Refining a nanobody against a Citrobacter freundii Dabb family protein

The starting design is a 117-residue nanobody whose three binding loops, CDR1 to CDR3, rest against a largely helical face of a Dabb family protein from Citrobacter freundii. Nothing here is measured: all structures and outcomes are computed predictions.

Target sequence: MIRHIVFLSLRKEISKRSVECLMRYFEYVANNVEGCMGFEWGENICNEDVRAGYTHCVVISFRSLIAKETYLILDEHQKLSARLRMAASDIAVADIDVSNVI

Starting design: QVQLVESGGGLVQAGGSLRLSCAASGISEKLSEAAWYRQDPGKQRALVARIFSKGRTNYDDSVKGRFTISRDNAKNTVHLQMNSLKPEDTAVYYCNAFDVAEMEDYWGQGTQVTVSS

Backbone model:
């Protein structure tokens, strides 16, 4: 199982409603892939000095690397990526393999 | 001009059933997601159930096994079958829909569900 982790520094002028709509669009795109096992998002509630200015986090669980790669090449993912770049001043991504993690 | 119209609420005794319906109009494309929320007095709306365009569903833990969300894409309708109702299920229930083409969500006016002991 692959965790596709996306940290976002969303611009301050974006309303909470717009963030929620963006996240629903994000989830819609992820669910176009058969291997999408889950989608979670939330505001960053970290109070530590190391939060690095990221305001939100999205975690997508994929059955396999193939499923994640299929997601990345979707036409809808290109539209999503453009919307994320408009909404966020910074985006950071990590992919972790949790198949053997206890 | 998207419009959501809810129906099917009312008064029912504990252990009873209700079926909520939500009809959508003014949509240019299929809804990508539809949901039912509930609102308790003095609280924010809380998710009860969601259904995606491809049929995947999510439920709040408190309603799993008792409630079933379903959709009819041809009629642009969404239903919530509410079985084994409890007094704690008493709330105003709202239909919510997300239009992926417009990137907008829409809300119905709400329908009261009252479960008497």
């Amino acid at each position: 199982m692959i965790r596709h982790i996306v940290f976002l520094s969303l611009r301050k002028e974006i309303s909470k409603r717009s963030v929620e709509c963006l996240m629903r669009y994000f989830e819609y795109v992820a669910n176009n892939v058969e291997g999408c096992m889950g989608f979670e998002w939330g505001e960053n509630i970290c109070n530590e000095d190391v939060r690095a200015g990221y305001t939100h986090c999205v975690v997508i669980s994929f059955r396999s690397l193939i499923a994640k790669e299929t997601y990345l090449i979707l036409d809808e993912h290109q539209k999503l990526s453009a919307r994320l770049r408009m909404a966020a001043s910074d985006i950071a991504v990590a992919d972790i393999d949790v198949s053997n993690v206890i | 001009q998207v419009q959501l119209v809810e129906s099917g609420g009312g008064l029912v005794q504990a252990g009873g059933s209700l079926r909520l319906s939500c009809a959508a109009s003014g949509i240019s494309e299929k809804l990508s997601e539809a949901a039912w929320y509930r609102q308790d007095p003095g609280k924010q709306r809380a998710l009860v159930a969601r259904i995606f365009s491809k049929g995947r569903t999510n439920y709040d833990d408190s309603v799993k096994g008792r409630f079933t969300i379903s959709r009819d894409n041809a009629k642009n309708t969404v239903h919530l079958q509410m079985n084994s109702l409890k007094p704690e299920d008493t709330a105003v229930y709202y239909c919510n829909a997300f239009d992926v083409a417009e990137m907008e969500d829409y809300w119905g006016q709400g329908t009261q569900v009252t479960v008497s002991s």

Numbering runs sequentially along each chain, without an antibody scheme. Target residues are always identified as such, and all others belong to the binder.

In CDR3, Phe98, Val100 and Met103 cover a patch formed by target Cys21, Leu22, Arg24, Tyr25, Tyr28 and Arg83, while Glu104 and Asp105 pair with target Arg17. Glu33, Asn96 and Asp105 surround target Arg24. Ser32 in CDR1 leans on target Tyr28, and in CDR2, Arg50 and Phe52 meet target Glu27. Each variant is made from the working design, the best so far, and compared with it.

Is mutating Arg56 to Lys worth it? Probably, yes: a gain in binding is predicted. This CDR2 position keeps its hydrogen bond to the backbone of target Cys36 and adds one to target Asn31, which may outweigh the loss of Glu104's salt bridge to target Arg17. Lys56 enters the working design.

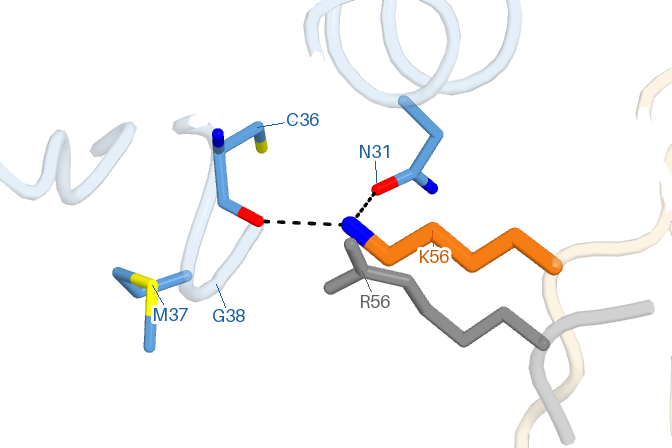
Arg56 to Lys beside target Asn31 and Cys36, with the old side chain gray, the new one orange and target residues blue. Only one of the repeated predictions is pictured each time, with dashes for its possible hydrogen bonds; the text counts only contacts that most of the models share.

Is the binder improved by Lys56 to Thr with Phe98 to Tyr? It appears not: predicted binding is far worse, with no reliable placement on the target. Threonine may be too short to reach target Asn31 and Cys36, and tyrosine's hydroxyl may fit poorly among target Cys21, Arg24 and Tyr25. Either could be responsible, and neither is kept.

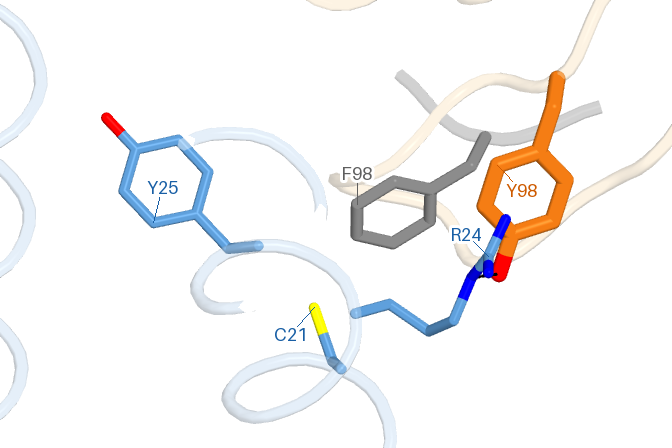
Phe98 to Tyr, with target Cys21, Arg24 and Tyr25.

If Arg50 to Glu and Asp105 to Pro were adopted, would they be worth keeping? No, modelled binding declines sharply and the docking becomes uncertain. Glu50 would confront target Glu27 with a like charge, while proline cannot replace Asp105's salt bridges to target Arg17 and Arg24. Both are dropped.

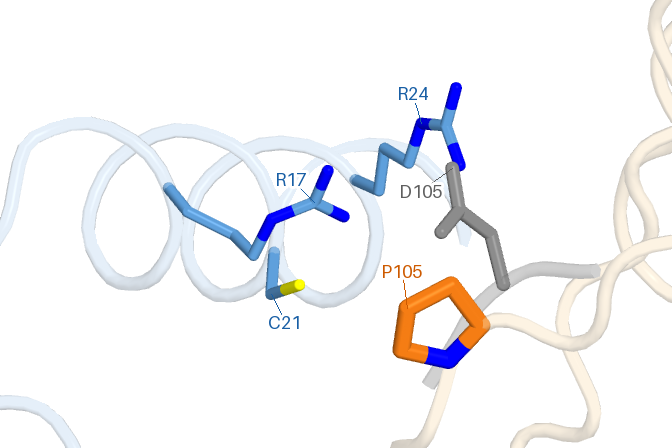
Asp105 to Pro, with target Arg17, Cys21 and Arg24.

Is there any binding penalty from Phe98 to Gly with Val100 to Leu? Yes, a large one is predicted, and no dependable complex emerges. Glycine removes the ring lying against target Cys21, Arg24 and Tyr25, and leucine may crowd valine's place by target Tyr25 and Tyr28. The working design stands.

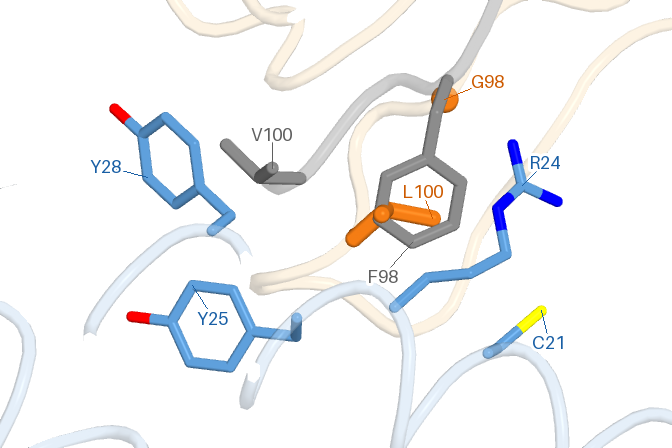
Phe98 to Gly and Val100 to Leu, with target Cys21, Arg24, Tyr25 and Tyr28.

How would one characterise Glu33 to Ser with Asp105 to Glu? As neutral: computed binding is about the same. In CDR1, Ser33 trades a salt bridge with target Arg24 for a hydrogen bond, and Glu105 still pairs with target Arg17 and Arg24. Met103 slips off target Leu22. The pair is not adopted.

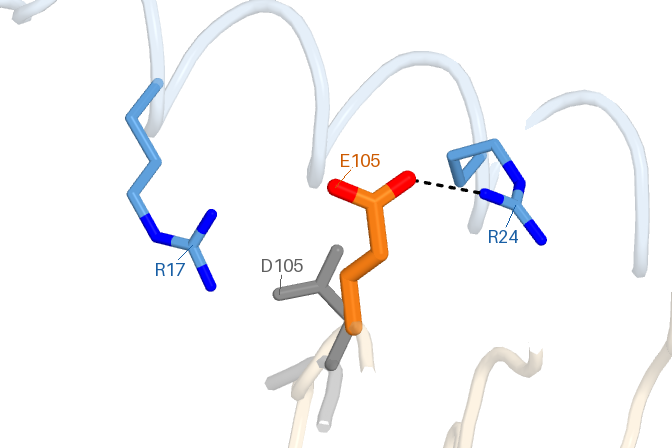
Asp105 to Glu, with target Arg17 and Arg24.

Do Asn58 to Lys and Met103 to Phe reduce affinity? No, they are predicted to raise it. Asn58 in CDR2 had no lasting contact, whereas lysine forms a salt bridge with target Glu27. Phe103 sets a rigid ring where methionine touched target Cys21, Leu22, Tyr25 and Arg83, and Glu104 regains target Arg17. Either mutation may be helping, and both carry forward.

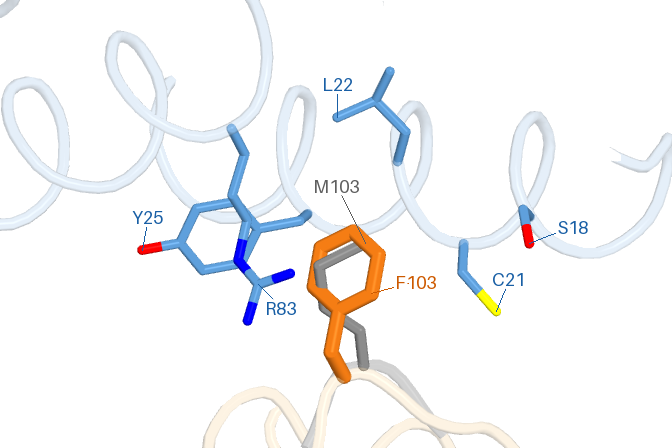
Met103 to Phe, with target Cys21, Leu22, Tyr25 and Arg83.

Is Phe103 to Gly worth making? Probably not: binding is predicted to fall steeply, and the binder finds no convincing position. Glycine leaves nothing to cover target Cys21, Leu22, Tyr25 and Arg83, and may loosen the loop too. As the only mutation, it marks this position as a likely anchor. Phe103 stays.

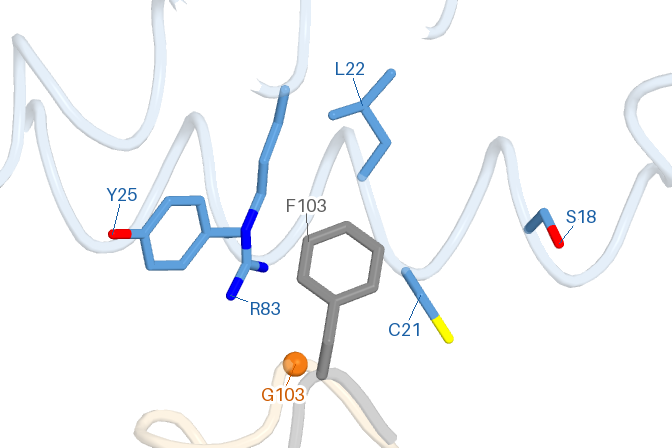
Phe103 to Gly, with target Cys21, Leu22, Tyr25 and Arg83.

Does Glu33 to Leu improve the binder? Apparently not, as modelled binding worsens. Leucine only grazes target Arg24, where glutamate made a salt bridge, although Tyr37 gains a hydrogen bond to that arginine. Since serine was tolerated in an earlier pair, the trouble may be a bulky, greasy group beside a charge. Glu33 remains.

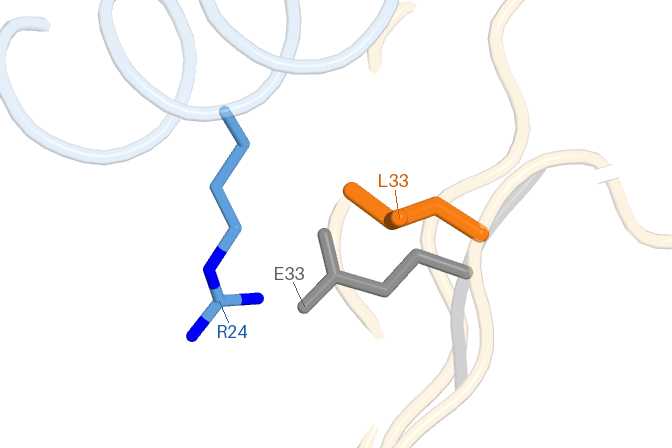
Glu33 to Leu, with target Arg24.

Would Ser53 to Asp be worth keeping? Yes, predicted binding improves. Both side chains only brush target Tyr28, so their own contacts do not explain the gain. Neighbouring Lys54 acquires a hydrogen bond to target Asn32, suggesting an indirect effect on CDR2. Asp53 joins the working design.

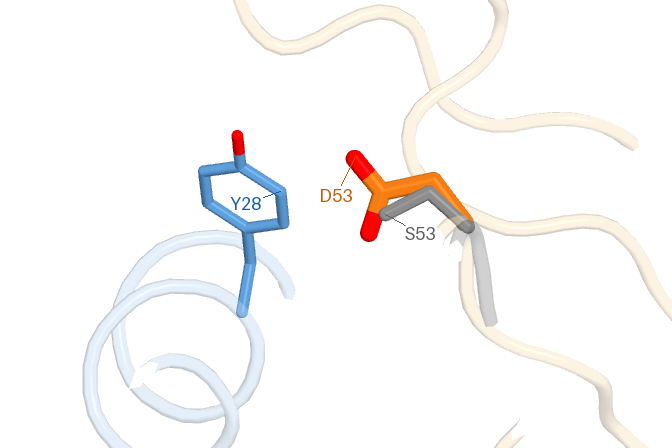
Ser53 to Asp, with target Tyr28.

Do Lys58 to Ile and Asp105 to Glu carry a binding penalty? Yes, one is predicted. Isoleucine gives up lysine's salt bridge to target Glu27 and its hydrogen bond to the backbone of target Phe39. Glu105 keeps the salt bridge to target Arg24 but loses that to target Arg17 and approaches the like charge of target Glu20. Both are set aside.

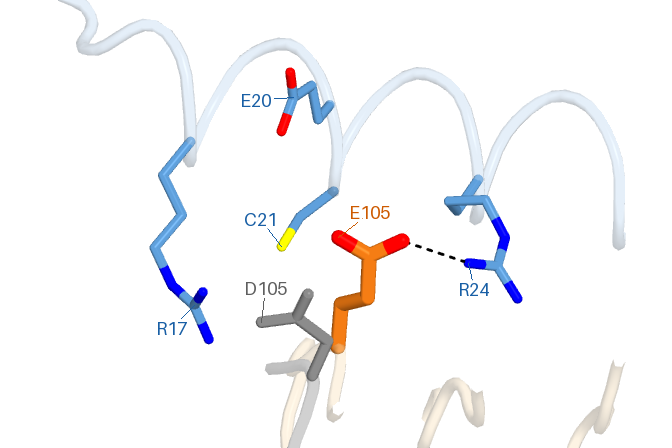
Asp105 to Glu, with target Arg17, Glu20 and Arg24.

What is the effect of Asp99 to Ser with Glu104 to Asp? It is favourable: computed binding improves. Position 99 in CDR3 has no persistent target contact either way, and the shorter acid at 104 keeps the salt bridge to target Arg17. The contacts leave the gain unexplained. Both mutations are retained.

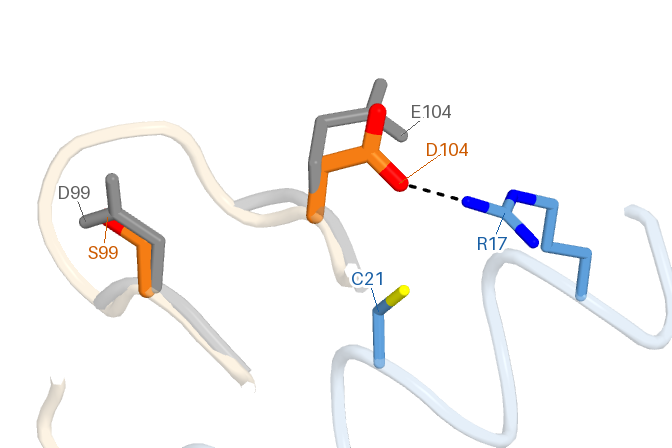
Asp99 to Ser and Glu104 to Asp, with target Arg17 and Cys21.

Is affinity reduced by Lys54 to Asp with Phe98 to Val? Yes, greatly in the prediction, which no longer settles on a trustworthy complex. Asp54 replaces a hydrogen-bond donor to target Asn32 with an acid, and valine probably cannot fill the ring's space against target Cys21, Arg24 and Tyr25. Neither is taken forward.

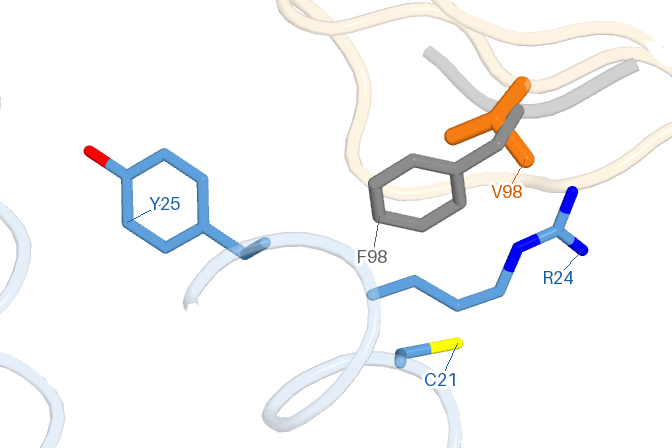
Phe98 to Val, laid onto the earlier design's pose, with target Cys21, Arg24 and Tyr25.

Are Ser32 to Tyr and Arg50 to Lys worthwhile? Probably not; weaker binding is expected. Tyr32 rests against target Tyr28 as serine did. Lys50 keeps the salt bridge to target Glu27 and avoids arginine's closeness to target Arg24, but Glu33 now lies near target Glu27. That repulsion may contribute, though the cause is unclear. The working design is unchanged.

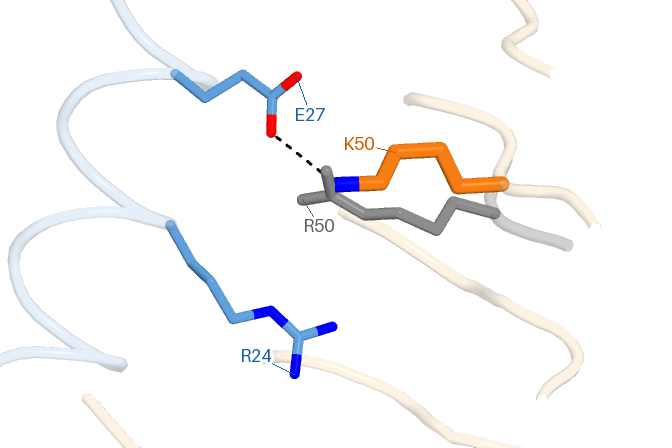
Arg50 to Lys, with target Arg24 and Glu27.

Is the binder better with Phe98 to Ser and Asp104 to Glu? It appears not: predicted binding is much worse, and the binding arrangement is left in doubt. Glu104 paired with target Arg17 in earlier designs, so suspicion falls on small, polar serine replacing the ring by target Cys21, Arg24 and Tyr25. The variant is discarded.

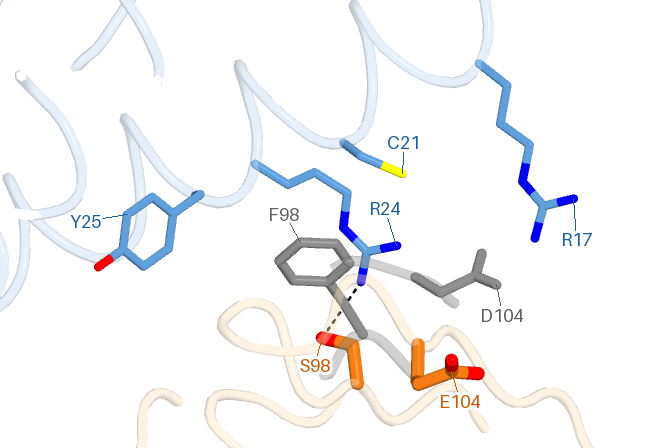
Phe98 to Ser and Asp104 to Glu, with target Arg17, Cys21, Arg24 and Tyr25.

Would Lys56 to Arg and Phe103 to Tyr be worth adopting? Not especially; modelled binding barely changes. Arg56 holds the backbone of target Cys36 but loses target Asn31. Tyr103 still covers target Cys21, Tyr25 and Arg83, and now hydrogen-bonds to the backbone of target Leu22. A loss and a gain may cancel. Lys56 and Phe103 stay.

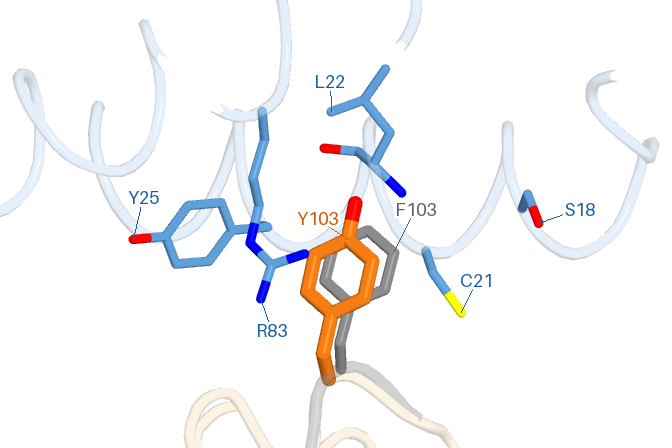
Phe103 to Tyr, with target Cys21, Leu22, Tyr25 and Arg83.

Is there a penalty for Ser32 to Asn with Lys54 to Asn? None; a gain is predicted. The binder's Asn32 adds a hydrogen bond to target Tyr28, while Asn54 bonds to the backbone of target Asn31 in place of lysine's link to target Asn32. Phe52 and Asp53 also close in on target Tyr28, suggesting a snugger fit around that ring. Both mutations are kept.

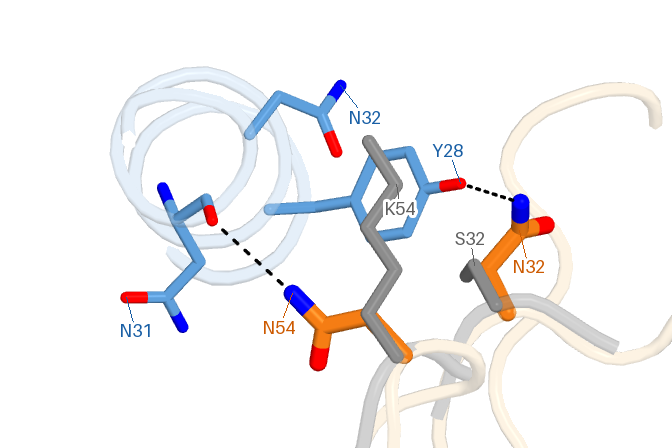
Binder Ser32 to Asn and Lys54 to Asn, with target Tyr28, Asn31 and Asn32.

How does Asp105 to Glu affect binding on its own? Unfavourably: predicted binding suffers. The backbone hydrogen bond to target Arg17 and the salt bridge to target Arg24 survive. However, the longer side chain loses its salt bridge to target Arg17 and nears target Glu20, a plausible cost in this setting. Asp105 is retained.

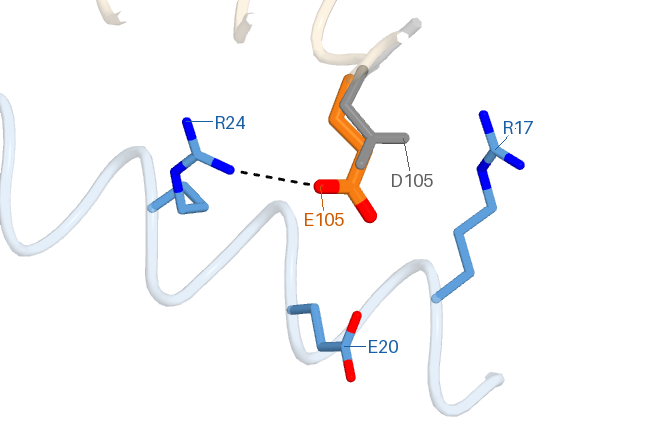
Asp105 to Glu, with target Arg17, Glu20 and Arg24.

Do Asp53 to Trp and Phe103 to Leu lower affinity? Yes, a large drop is predicted. Tryptophan lies against target Tyr28 and Asn32, but the hydrogen bonds to that tyrosine from Asp53 and the binder's Asn32 disappear. Leu103 no longer reaches target Leu22. Either disturbance could matter, and both mutations are rejected.

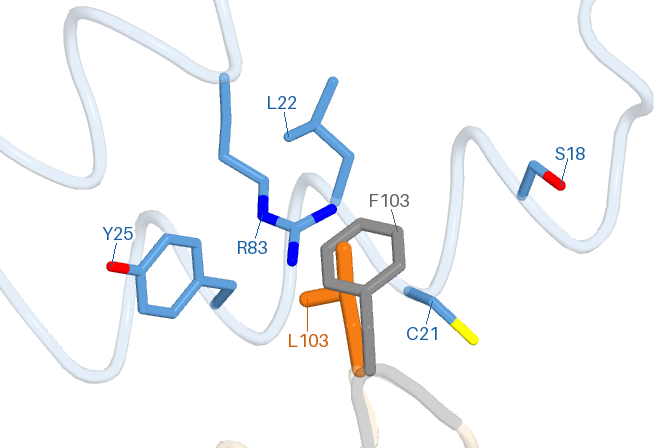
Phe103 to Leu, with target Cys21, Leu22, Tyr25 and Arg83.

Is Glu33 to Thr with Asp105 to Glu worth it? Probably, yes: stronger binding is predicted. Thr33 gives up the salt bridge to target Arg24 and merely skims target Tyr28. Glu105 keeps its backbone bond to target Arg17 but has no salt bridge and sits near target Glu20. Asn96 releases target Arg24, and Arg50 now lies against it. Because Glu105 alone hurt the same working design, Thr33 makes the difference here, though the contacts do not show why. Both carry forward.

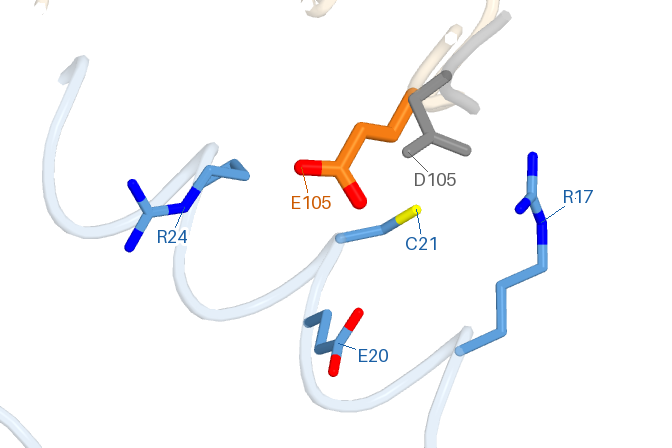
Asp105 to Glu, with target Arg17, Glu20 and Arg24.

This last variant is the best overall, with a confidently modelled interface and far better predicted binding than the starting design.

Final design: QVQLVESGGGLVQAGGSLRLSCAASGISEKLNTAAWYRQDPGKQRALVARIFDNGKTKYDDSVKGRFTISRDNAKNTVHLQMNSLKPEDTAVYYCNAFSVAEFDEYWGQGTQVTVSS

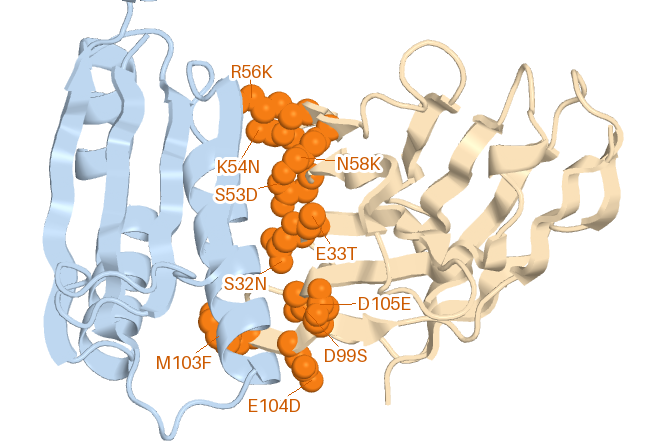
The whole final complex, with the target pale blue, the binder pale orange and side chains that differ from the start as orange spheres.

The predictions favor a CDR3 that covers the patch around target Cys21 and Tyr25 with Phe98, Val100 and an aromatic ring at 103. Glycine at 103 is very costly, and every variant replacing Phe98 fares far worse, although each also carries another mutation.

Around this core, they favor positive charges at 50 and 58 for target Glu27, Lys56 for target Asn31 and the nearby backbone, and an acid at 104 for target Arg17. Target Tyr28 and Asn31 suit Phe52 together with compact hydrogen-bonding residues at 32, 53 and 54, whereas variants with large rings at 32 or 53 do worse. Position 33 can be small and polar, but leucine is best avoided. At 105, aspartate suits target Arg17 and Arg24, while glutamate risks approaching target Glu20 and appears in an improved design only alongside Thr33.